Fitting a minibinder to a pentapeptide repeat protein

The surface this binder covers is a patchwork of short strands and loops on a pentapeptide repeat family protein from Mycobacterium avium, with nonpolar side chains set among polar and charged ones. All structures and binding effects here are computed estimates that no experiment has tested.

Target sequence, possibly one domain of the protein: MTAWVDREFERHDFTDEDLVGLSTERVVFTECNFSGANLAESRHRASAFRNCTFRRTSLWHSTFEQCTMLGSVFEQCRLRPVTFDEVDFTLAVLGGNDLRGGAADPALWTTASLAGARVDVDQAVAFALARGLRLDG

Starting binder, 64 residues: MRERWALFPSKKEFRAAQKRYLRRLAKEAGLEDNFEELLKIFEKGFDEAYREYLARVRRRLRRR

Here is the predicted structure of the unmutated complex.
Amino acid sequence: MTAWVDREFERHDFTDEDLVGLSTERVVFTECNFSGANLAESRHRASAFRNCTFRRTSLWHSTFEQCTMLGSVFEQCRLRPVTFDEVDFTLAVLGGNDLRGGAADPALWTTASLAGARVDVDQAVAFALARGLRLDG
Amino acid sequence: MRERWALFPSKKEFRAAQKRYLRRLAKEAGLEDNFEELLKIFEKGFDEAYREYLARVRRRLRRR
Repeated sequence: MTAWVDREFERHDFTDEDLVGLSTERVVFTECNFSGANLAESRHRASAFRNCTFRRTSLWHSTFEQCTMLGSVFEQCRLRPVTFDEVDFTLAVLGGNDLRGGAADPALWTTASLAGARVDVDQAVAFALARGLRLDG
Repeated sequence: MRERWALFPSKKEFRAAQKRYLRRLAKEAGLEDNFEELLKIFEKGFDEAYREYLARVRRRLRRR
């Protein structure tokens, strides 16, 4: 079991690392590379992933609570399912990924770049509601 | 204090995020050859965007 608390990683290479079940609290990753890393079942609270790269990263069954993904890019990641609760995606790119089956508060739908993302119907409704549409009637 | 530390990027970090994002937009629009010109146009607003971002983060933390 790996648990990091109050740590900082800058320009660290996590490529292809086995980080299954990683727990972070108040950890800052700046310009880190998680390509090919296995972060399945990881849990993150109040952590920051700023300007990080996630290519072919496994994130299924992971949870992120009160985190930021400022400037981070996700490409071809395994995100089914993933939970984002109070996560800031300002200037983040998640387009092209398959997000079906996940749970997220409205911040995902209002702050992330999602061009080409695959979503299910419930998520499409969530996107519309987060953007201010009304769907009754 | 702990949420403030982890969730508040430096201006340098925010600027790096803005530049990466703008490059992505230029690529999607077929304007990669014009990236330096686009960067100059958007740089006038970078500081204001950073201040607005920090204000949004502070407001969200108060609601929690």

The binder's opening loop lies across target R26, V28 and R50. Its first helix runs past target N51, L70, L91 and V93, and its second reaches target D88 and T90. Every mutant is made from, and compared with, the best design so far.

1. Q: What does R20->Y/Y21->L/R24->A do? A: It is predicted to be strongly deleterious. In the first helix, R20 hydrogen-bonds to the backbone of target N51 and G71, Y21 rests against target L91, V93 and S113, and R24 forms a salt bridge with target E75. With all three replaced, the model finds no reliable placement.

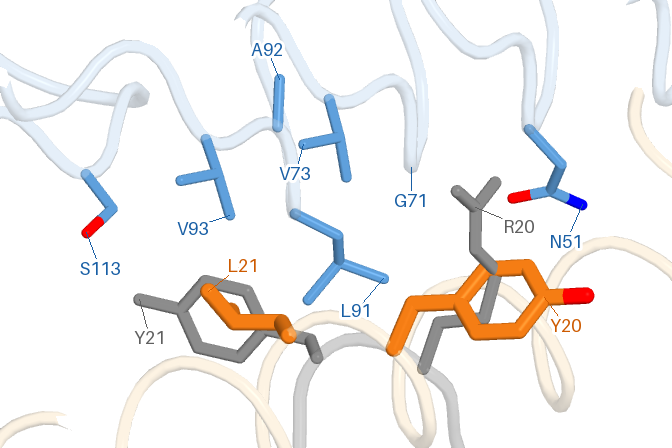
Y21->L and R20->Y near target N51, G71, L91 and V93, with old side chains gray, new ones orange and target residues blue. Each close-up shows one of several predicted models, with close polar atoms joined by dashes; only those that persist from model to model count as bonds in the text.

2. Q: How does Q18->V/E48->K/E52->A fare? A: It comes out behind in the prediction. V18 meets target L91 as Q18 does, the second-helix positions 48 and 52 have no lasting contact either way, and binder R64 settles against target Q66. These contacts do not explain the decline.

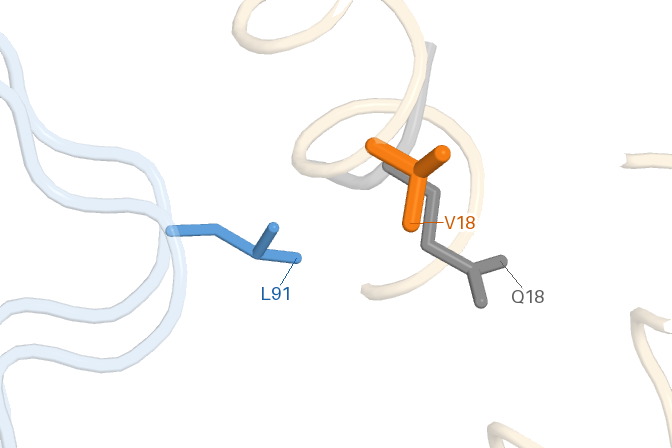
Q18->V beside target L91.

3. Q: What about R2->L/Y53->N/R56->Q? A: The calculation heavily disfavors it and leaves its position uncertain. Replacing loop residue R2 removes a like charge near target R26, and R56 only grazes target T90. Y53, however, hydrogen-bonds to target D88 and lies against T90, a reach that the shorter asparagine probably lacks.

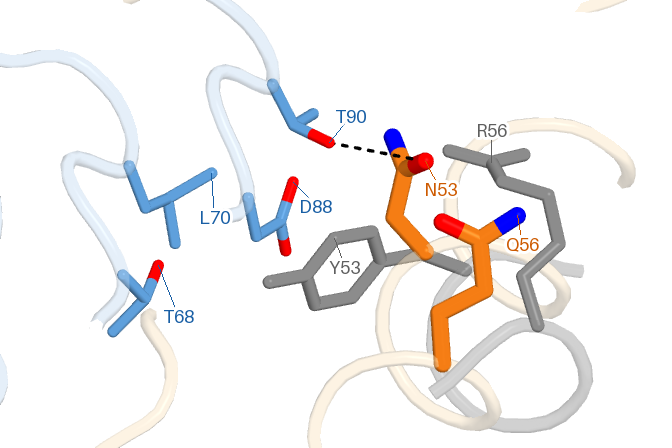
Y53->N and R56->Q near target D88 and T90.

4. Q: How does E13->Y/F14->H/R24->N compare? A: By the model, it is much less likely to bind, and no convincing complex forms. The replacements remove the charges that pair E13 with target R50 and R24 with target E75. They also put a polar ring where F14 covers the nonpolar target L70 and L91. Any of these could contribute.

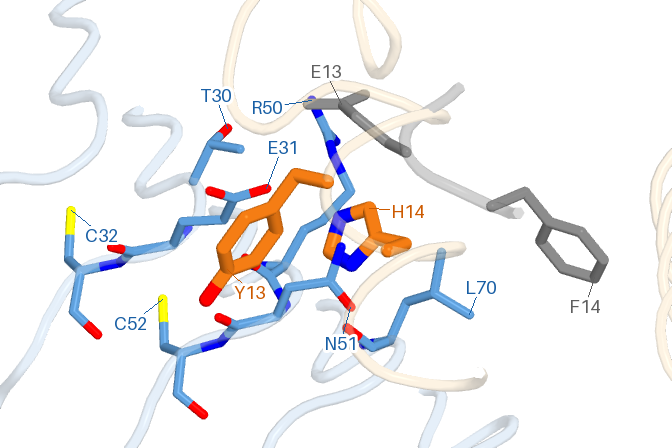
F14->H and E13->Y overlaid on the earlier pose, near target T30, R50 and L70.

5. Q: What follows from A6->T/P9->A/Y21->F? A: It is computed to be very unfavorable, with no dependable pose. In the loop, A6 makes a backbone hydrogen bond to target R50, and P9 nestles against target R50 and L70. Alanine at 9 gives up proline's rigidity, and F21 lacks tyrosine's hydroxyl, but their effects cannot be separated here.

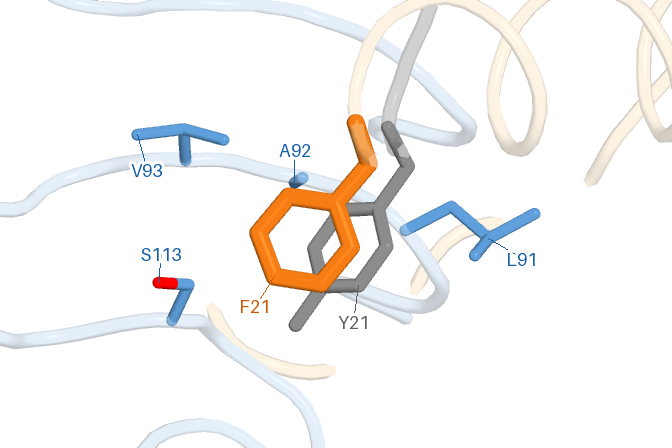
Y21->F overlaid on the earlier pose, near target L91, V93 and S113.

6. Q: Where does P9->R/A16->F/R64->Q land? A: It falls far behind in the prediction and cannot be placed reliably. A16 and R64 only brush target N51 and Q66, respectively. Arginine at 9 would bring a positive charge beside target R50, a plausible cost, though the bulk of F16 may also matter.

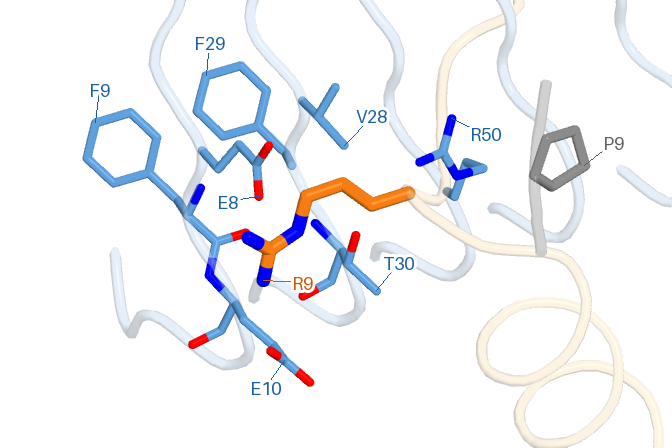
P9->R overlaid on the earlier pose, near target E10, V28, T30 and R50.

7. Q: What is the effect of F8->I/Y53->F/R60->Y? A: The predicted effect is severely deleterious, leaving the binding mode unresolved. F8 only skims target R50. The other replacements remove the Y53 hydroxyl and the R60 charge, both directed at target D88, which suggests that this carboxylate needs a polar partner.

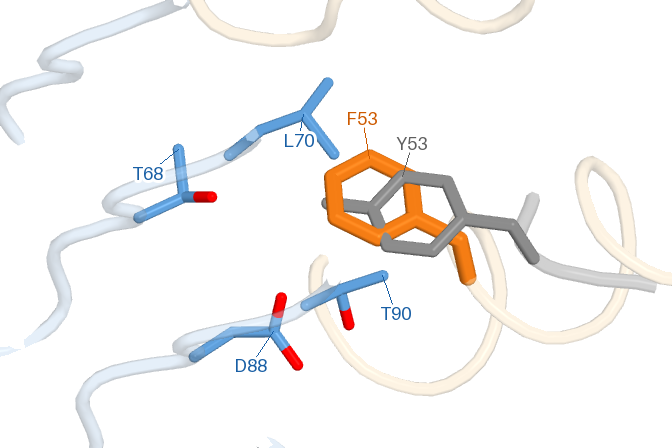
Y53->F near target D88 and T90.

8. Q: How does A6->T/S10->P/A16->Q do? A: It is predicted to be beneficial and becomes the best design so far. T6 keeps the backbone bond to target R50, fits against target R26 and V28, and adds a hydrogen bond to the target A46 backbone. Q16 hydrogen-bonds to target E31 and leans on N51. P10 lightly touches target R50 and may stiffen the loop, while E13 loses its hydrogen bond to target T30. Since A6->T also appears in mutant 5, it cannot guarantee a gain.

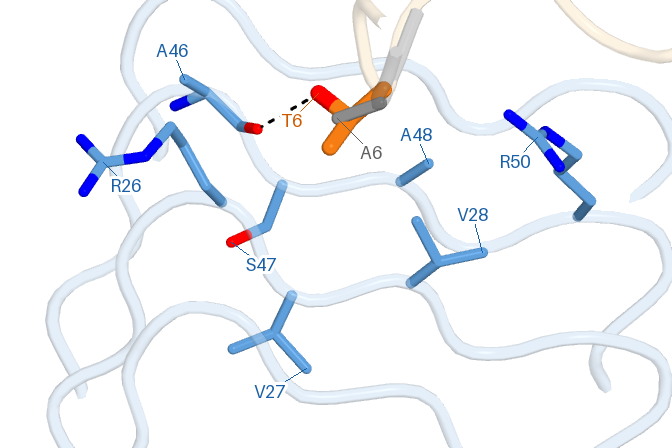
A6->T near target R26, V28, A46 and R50.

9. Q: What happens with T6->F/L7->H/R20->S? A: The calculation strongly disfavors it, and the binder shifts. F6 still meets target R26, A46 and R50, but loses V28 and the hydrogen bond to A46. H7 only grazes target Q66 and C67, where L7 sits against C67 and T68. S20, apparently too short, gives up the contacts with target N51 and G71.

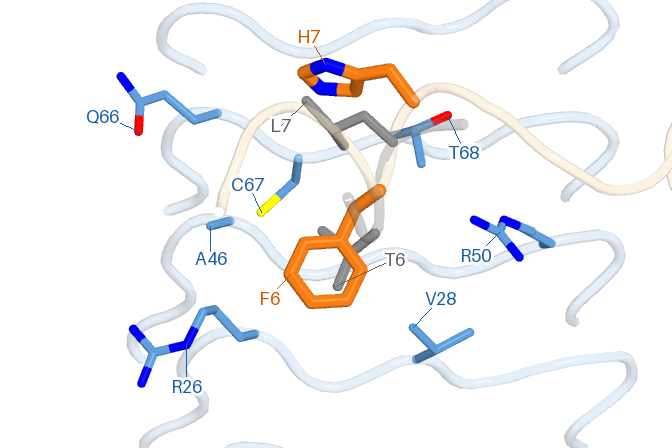
T6->F and L7->H near target R26, A46, C67 and T68.

10. Q: What does the model make of E13->S/Y21->P/R24->V? A: It rates the mutant far less likely to bind and offers no trustworthy pose. Serine shortens the side chain facing target T30, and valine cannot pair with target E75. Proline removes the ring lying on target L91 and V93 and probably distorts the first helix.

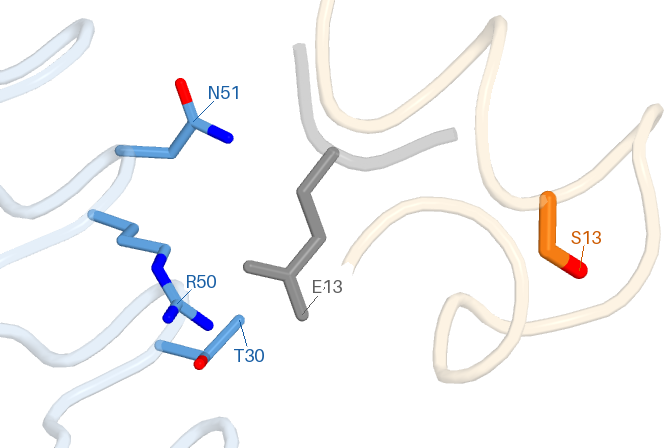
E13->S overlaid on the earlier pose, near target T30, R50 and N51.

11. Q: And F8->Y/P9->D/Y21->N? A: It is computed to be highly unfavorable, with its placement in doubt. Aspartate at 9 might complement target R50, but it would also put a charge by L70. Asparagine at 21 seems too small and polar to cover target L91 and V93.

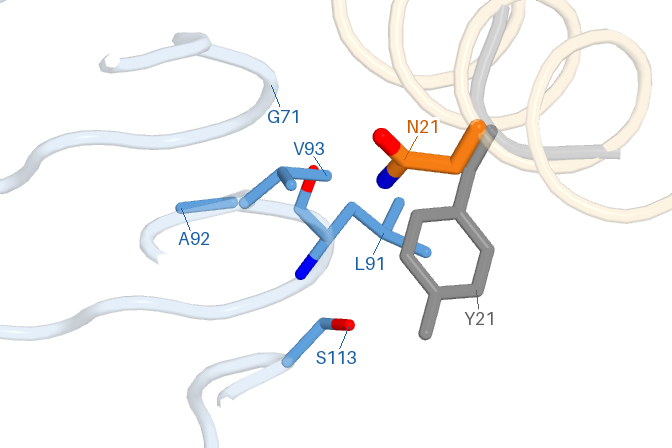
Y21->N overlaid on the earlier pose, near target L91, V93 and S113.

12. Q: How does P9->A/Q18->L/E43->L turn out? A: It trails by a wide margin in the prediction, without a credible complex. E43 has no stable target contact, and leucine at 18 looks chemically suited to target L91. Suspicion falls on losing P9 beside target R50 and L70, as in mutant 5.

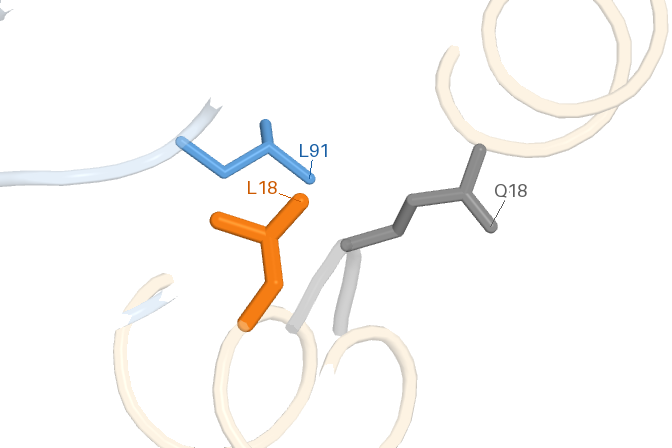
Q18->L overlaid on the earlier pose, beside target L91.

13. Q: What comes of E13->F/R24->V/Y53->L? A: It is predicted to be very deleterious, and no clear pose emerges. Nonpolar side chains replace polar ones facing target R50, E75 and D88, which may leave those charges poorly satisfied.

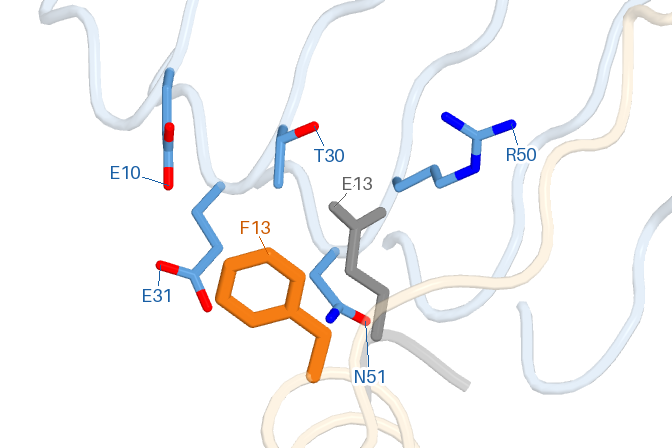
E13->F near target T30, E31, R50 and N51.

14. Q: How is E13->N/Y21->A/R24->S judged? A: The calculation sharply disfavors it and cannot settle on a placement. N13 offers no negative charge near target R50, while A21 and S24 probably leave target L91 and V93 underfilled.

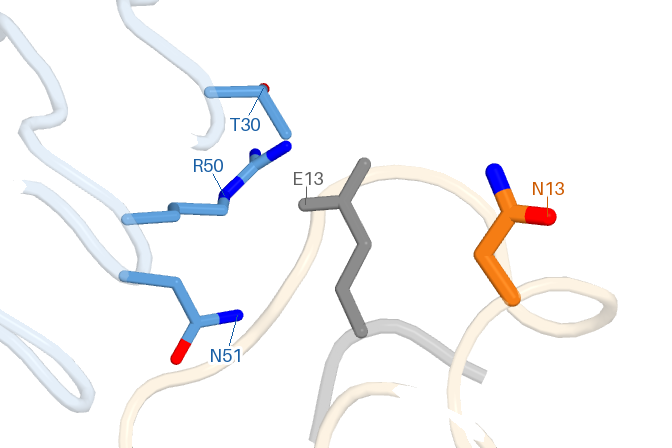
E13->N overlaid on the earlier pose, near target T30, R50 and N51.

15. Q: What does T6->I/Q18->L/R24->H change? A: It is predicted to be neutral and is not carried forward. I6 loses threonine's hydrogen bonds but spreads over target R26, V28, A46, S47 and A48, while L7 leaves target C67. L18 stays on target L91. H24 keeps target V93 without the E75 salt bridge, so that bridge appears dispensable.

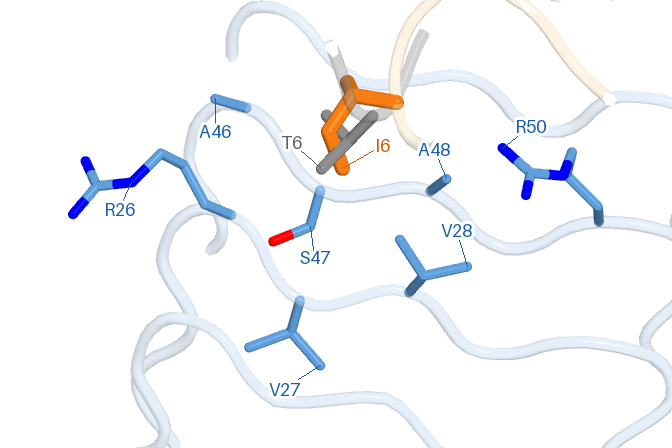
T6->I near target R26, V28, A46, S47 and A48.

16. Q: Where does F8->Y/F14->Y/A17->V stand? A: It is much less likely to bind, by the model, which gives no secure pose. F14 and A17 both sit against target L70 and L91. An added hydroxyl or a branched side chain may crowd this nonpolar patch, though the effect of Y8 is not isolated.

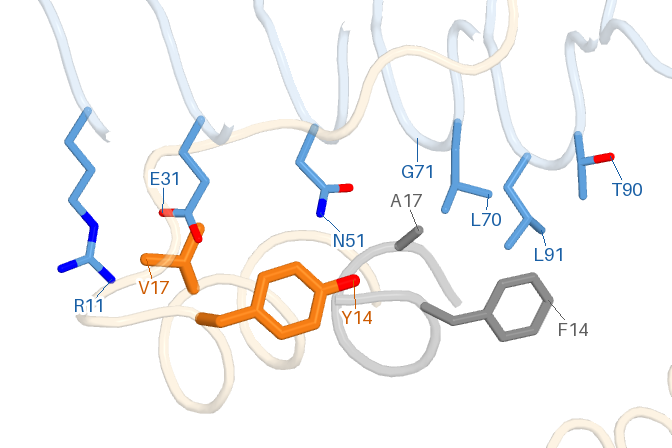
F14->Y and A17->V overlaid on the earlier pose, near target N51, L70 and L91.

17. Q: How does E13->D/Y21->F/R24->H perform? A: It comes out ahead in the prediction and becomes the best design so far. D13 keeps the backbone bond to target N51 and trades contact with T30 for a salt bridge to R50, despite the like charge of target E31 nearby. F21 retains target L91, V93 and S113, so the hydroxyl seems unnecessary. H24 holds target V93 without pairing with E75. The D13 salt bridge is a plausible source of the gain, but it is not tested alone.

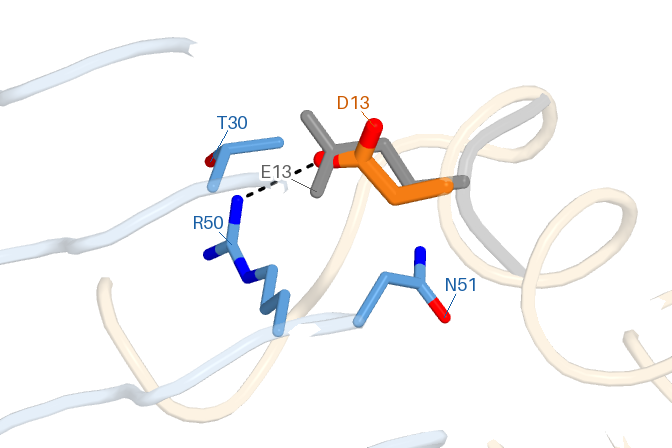
E13->D near target T30, R50 and N51.

18. Q: What results from P9->A/E36->D/L39->F? A: It is computed to be unfavorable. Positions 36 and 39 in the second helix stay off the target. A9 keeps target R50 but loses L70, while W5 leaves target E8 and Y53 lets go of target D88. Proline may help position the binder beyond its own contacts.

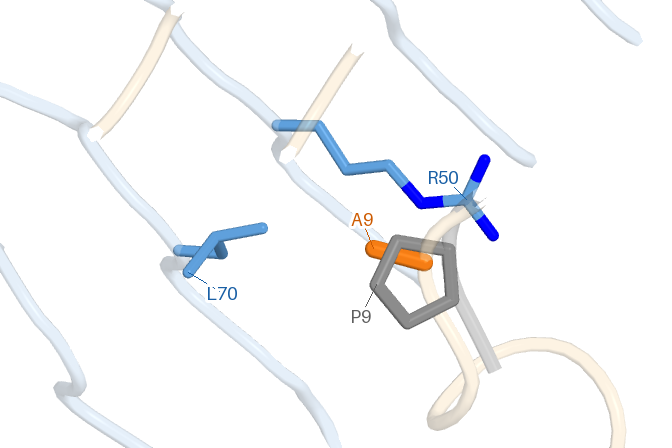
P9->A beside target R50 and L70.

19. Q: What does R4->E/E43->L/F46->L do? A: It is predicted to be strongly deleterious. None of these loop and second-helix positions contacts the target consistently, before or after. W5 gains a backbone hydrogen bond to target R50, and L7 loses target T68. That hardly explains so large a drop, which may instead reflect the binder's own folding.

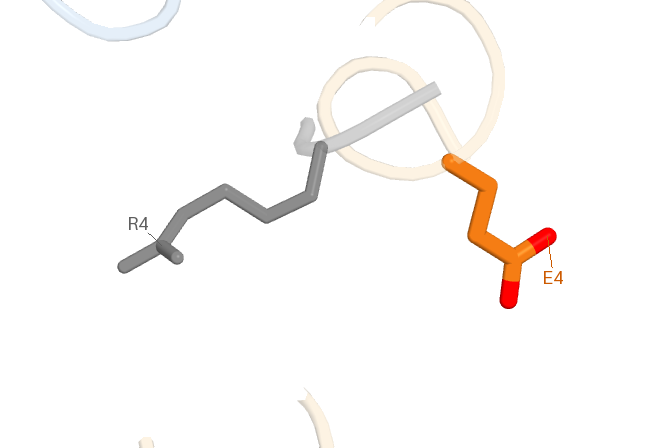
R4->E, with the old binder overlaid on the new pose and no target residue close enough to draw.

The best design overall is mutant 17, carrying A6->T/S10->P/E13->D/A16->Q/Y21->F/R24->H. It comes out far ahead of the start in the prediction, with a confidently modeled interface.

Final sequence: MRERWTLFPPKKDFRQAQKRFLRHLAKEAGLEDNFEELLKIFEKGFDEAYREYLARVRRRLRRR

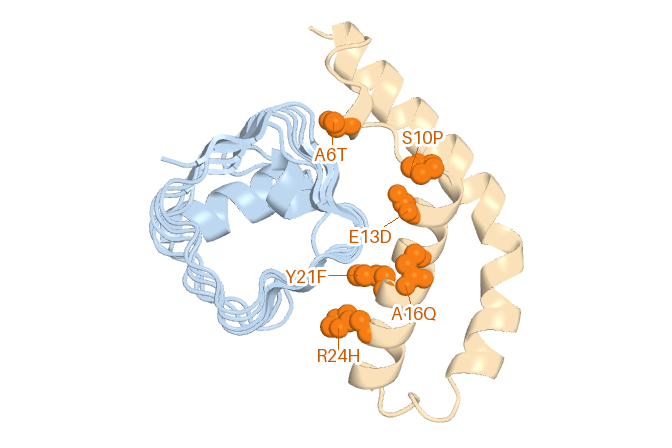
The final complex, with the target pale blue, the binder pale orange and side chains that differ from the start as orange spheres.

What does this target want? Since replacements come in groups, the preferences are inferences. In the binder's loop, the predictions favor W5 against target E8 and V28, a modest branched residue such as threonine at 6, leucine at 7, and proline at 9 against target R50 and L70. In the first helix, they favor aspartate at 13 for target R50, glutamine at 16 beside target N51, and a long hydrogen-bond donor at 20 for the target C52 and G71 backbone. F14, a small A17 and an aromatic ring at 21 cover the nonpolar strip of target L70, L91 and V93, with histidine or arginine at 24. In the second helix, they favor Y53, whose hydroxyl can reach target D88.

The predictions disfavor mutants that replace P9 or Y53, remove the acid at 13, enlarge 14 and 17, or put small side chains at 21 and 24. They also caution against assuming that positions away from the interface are free to change.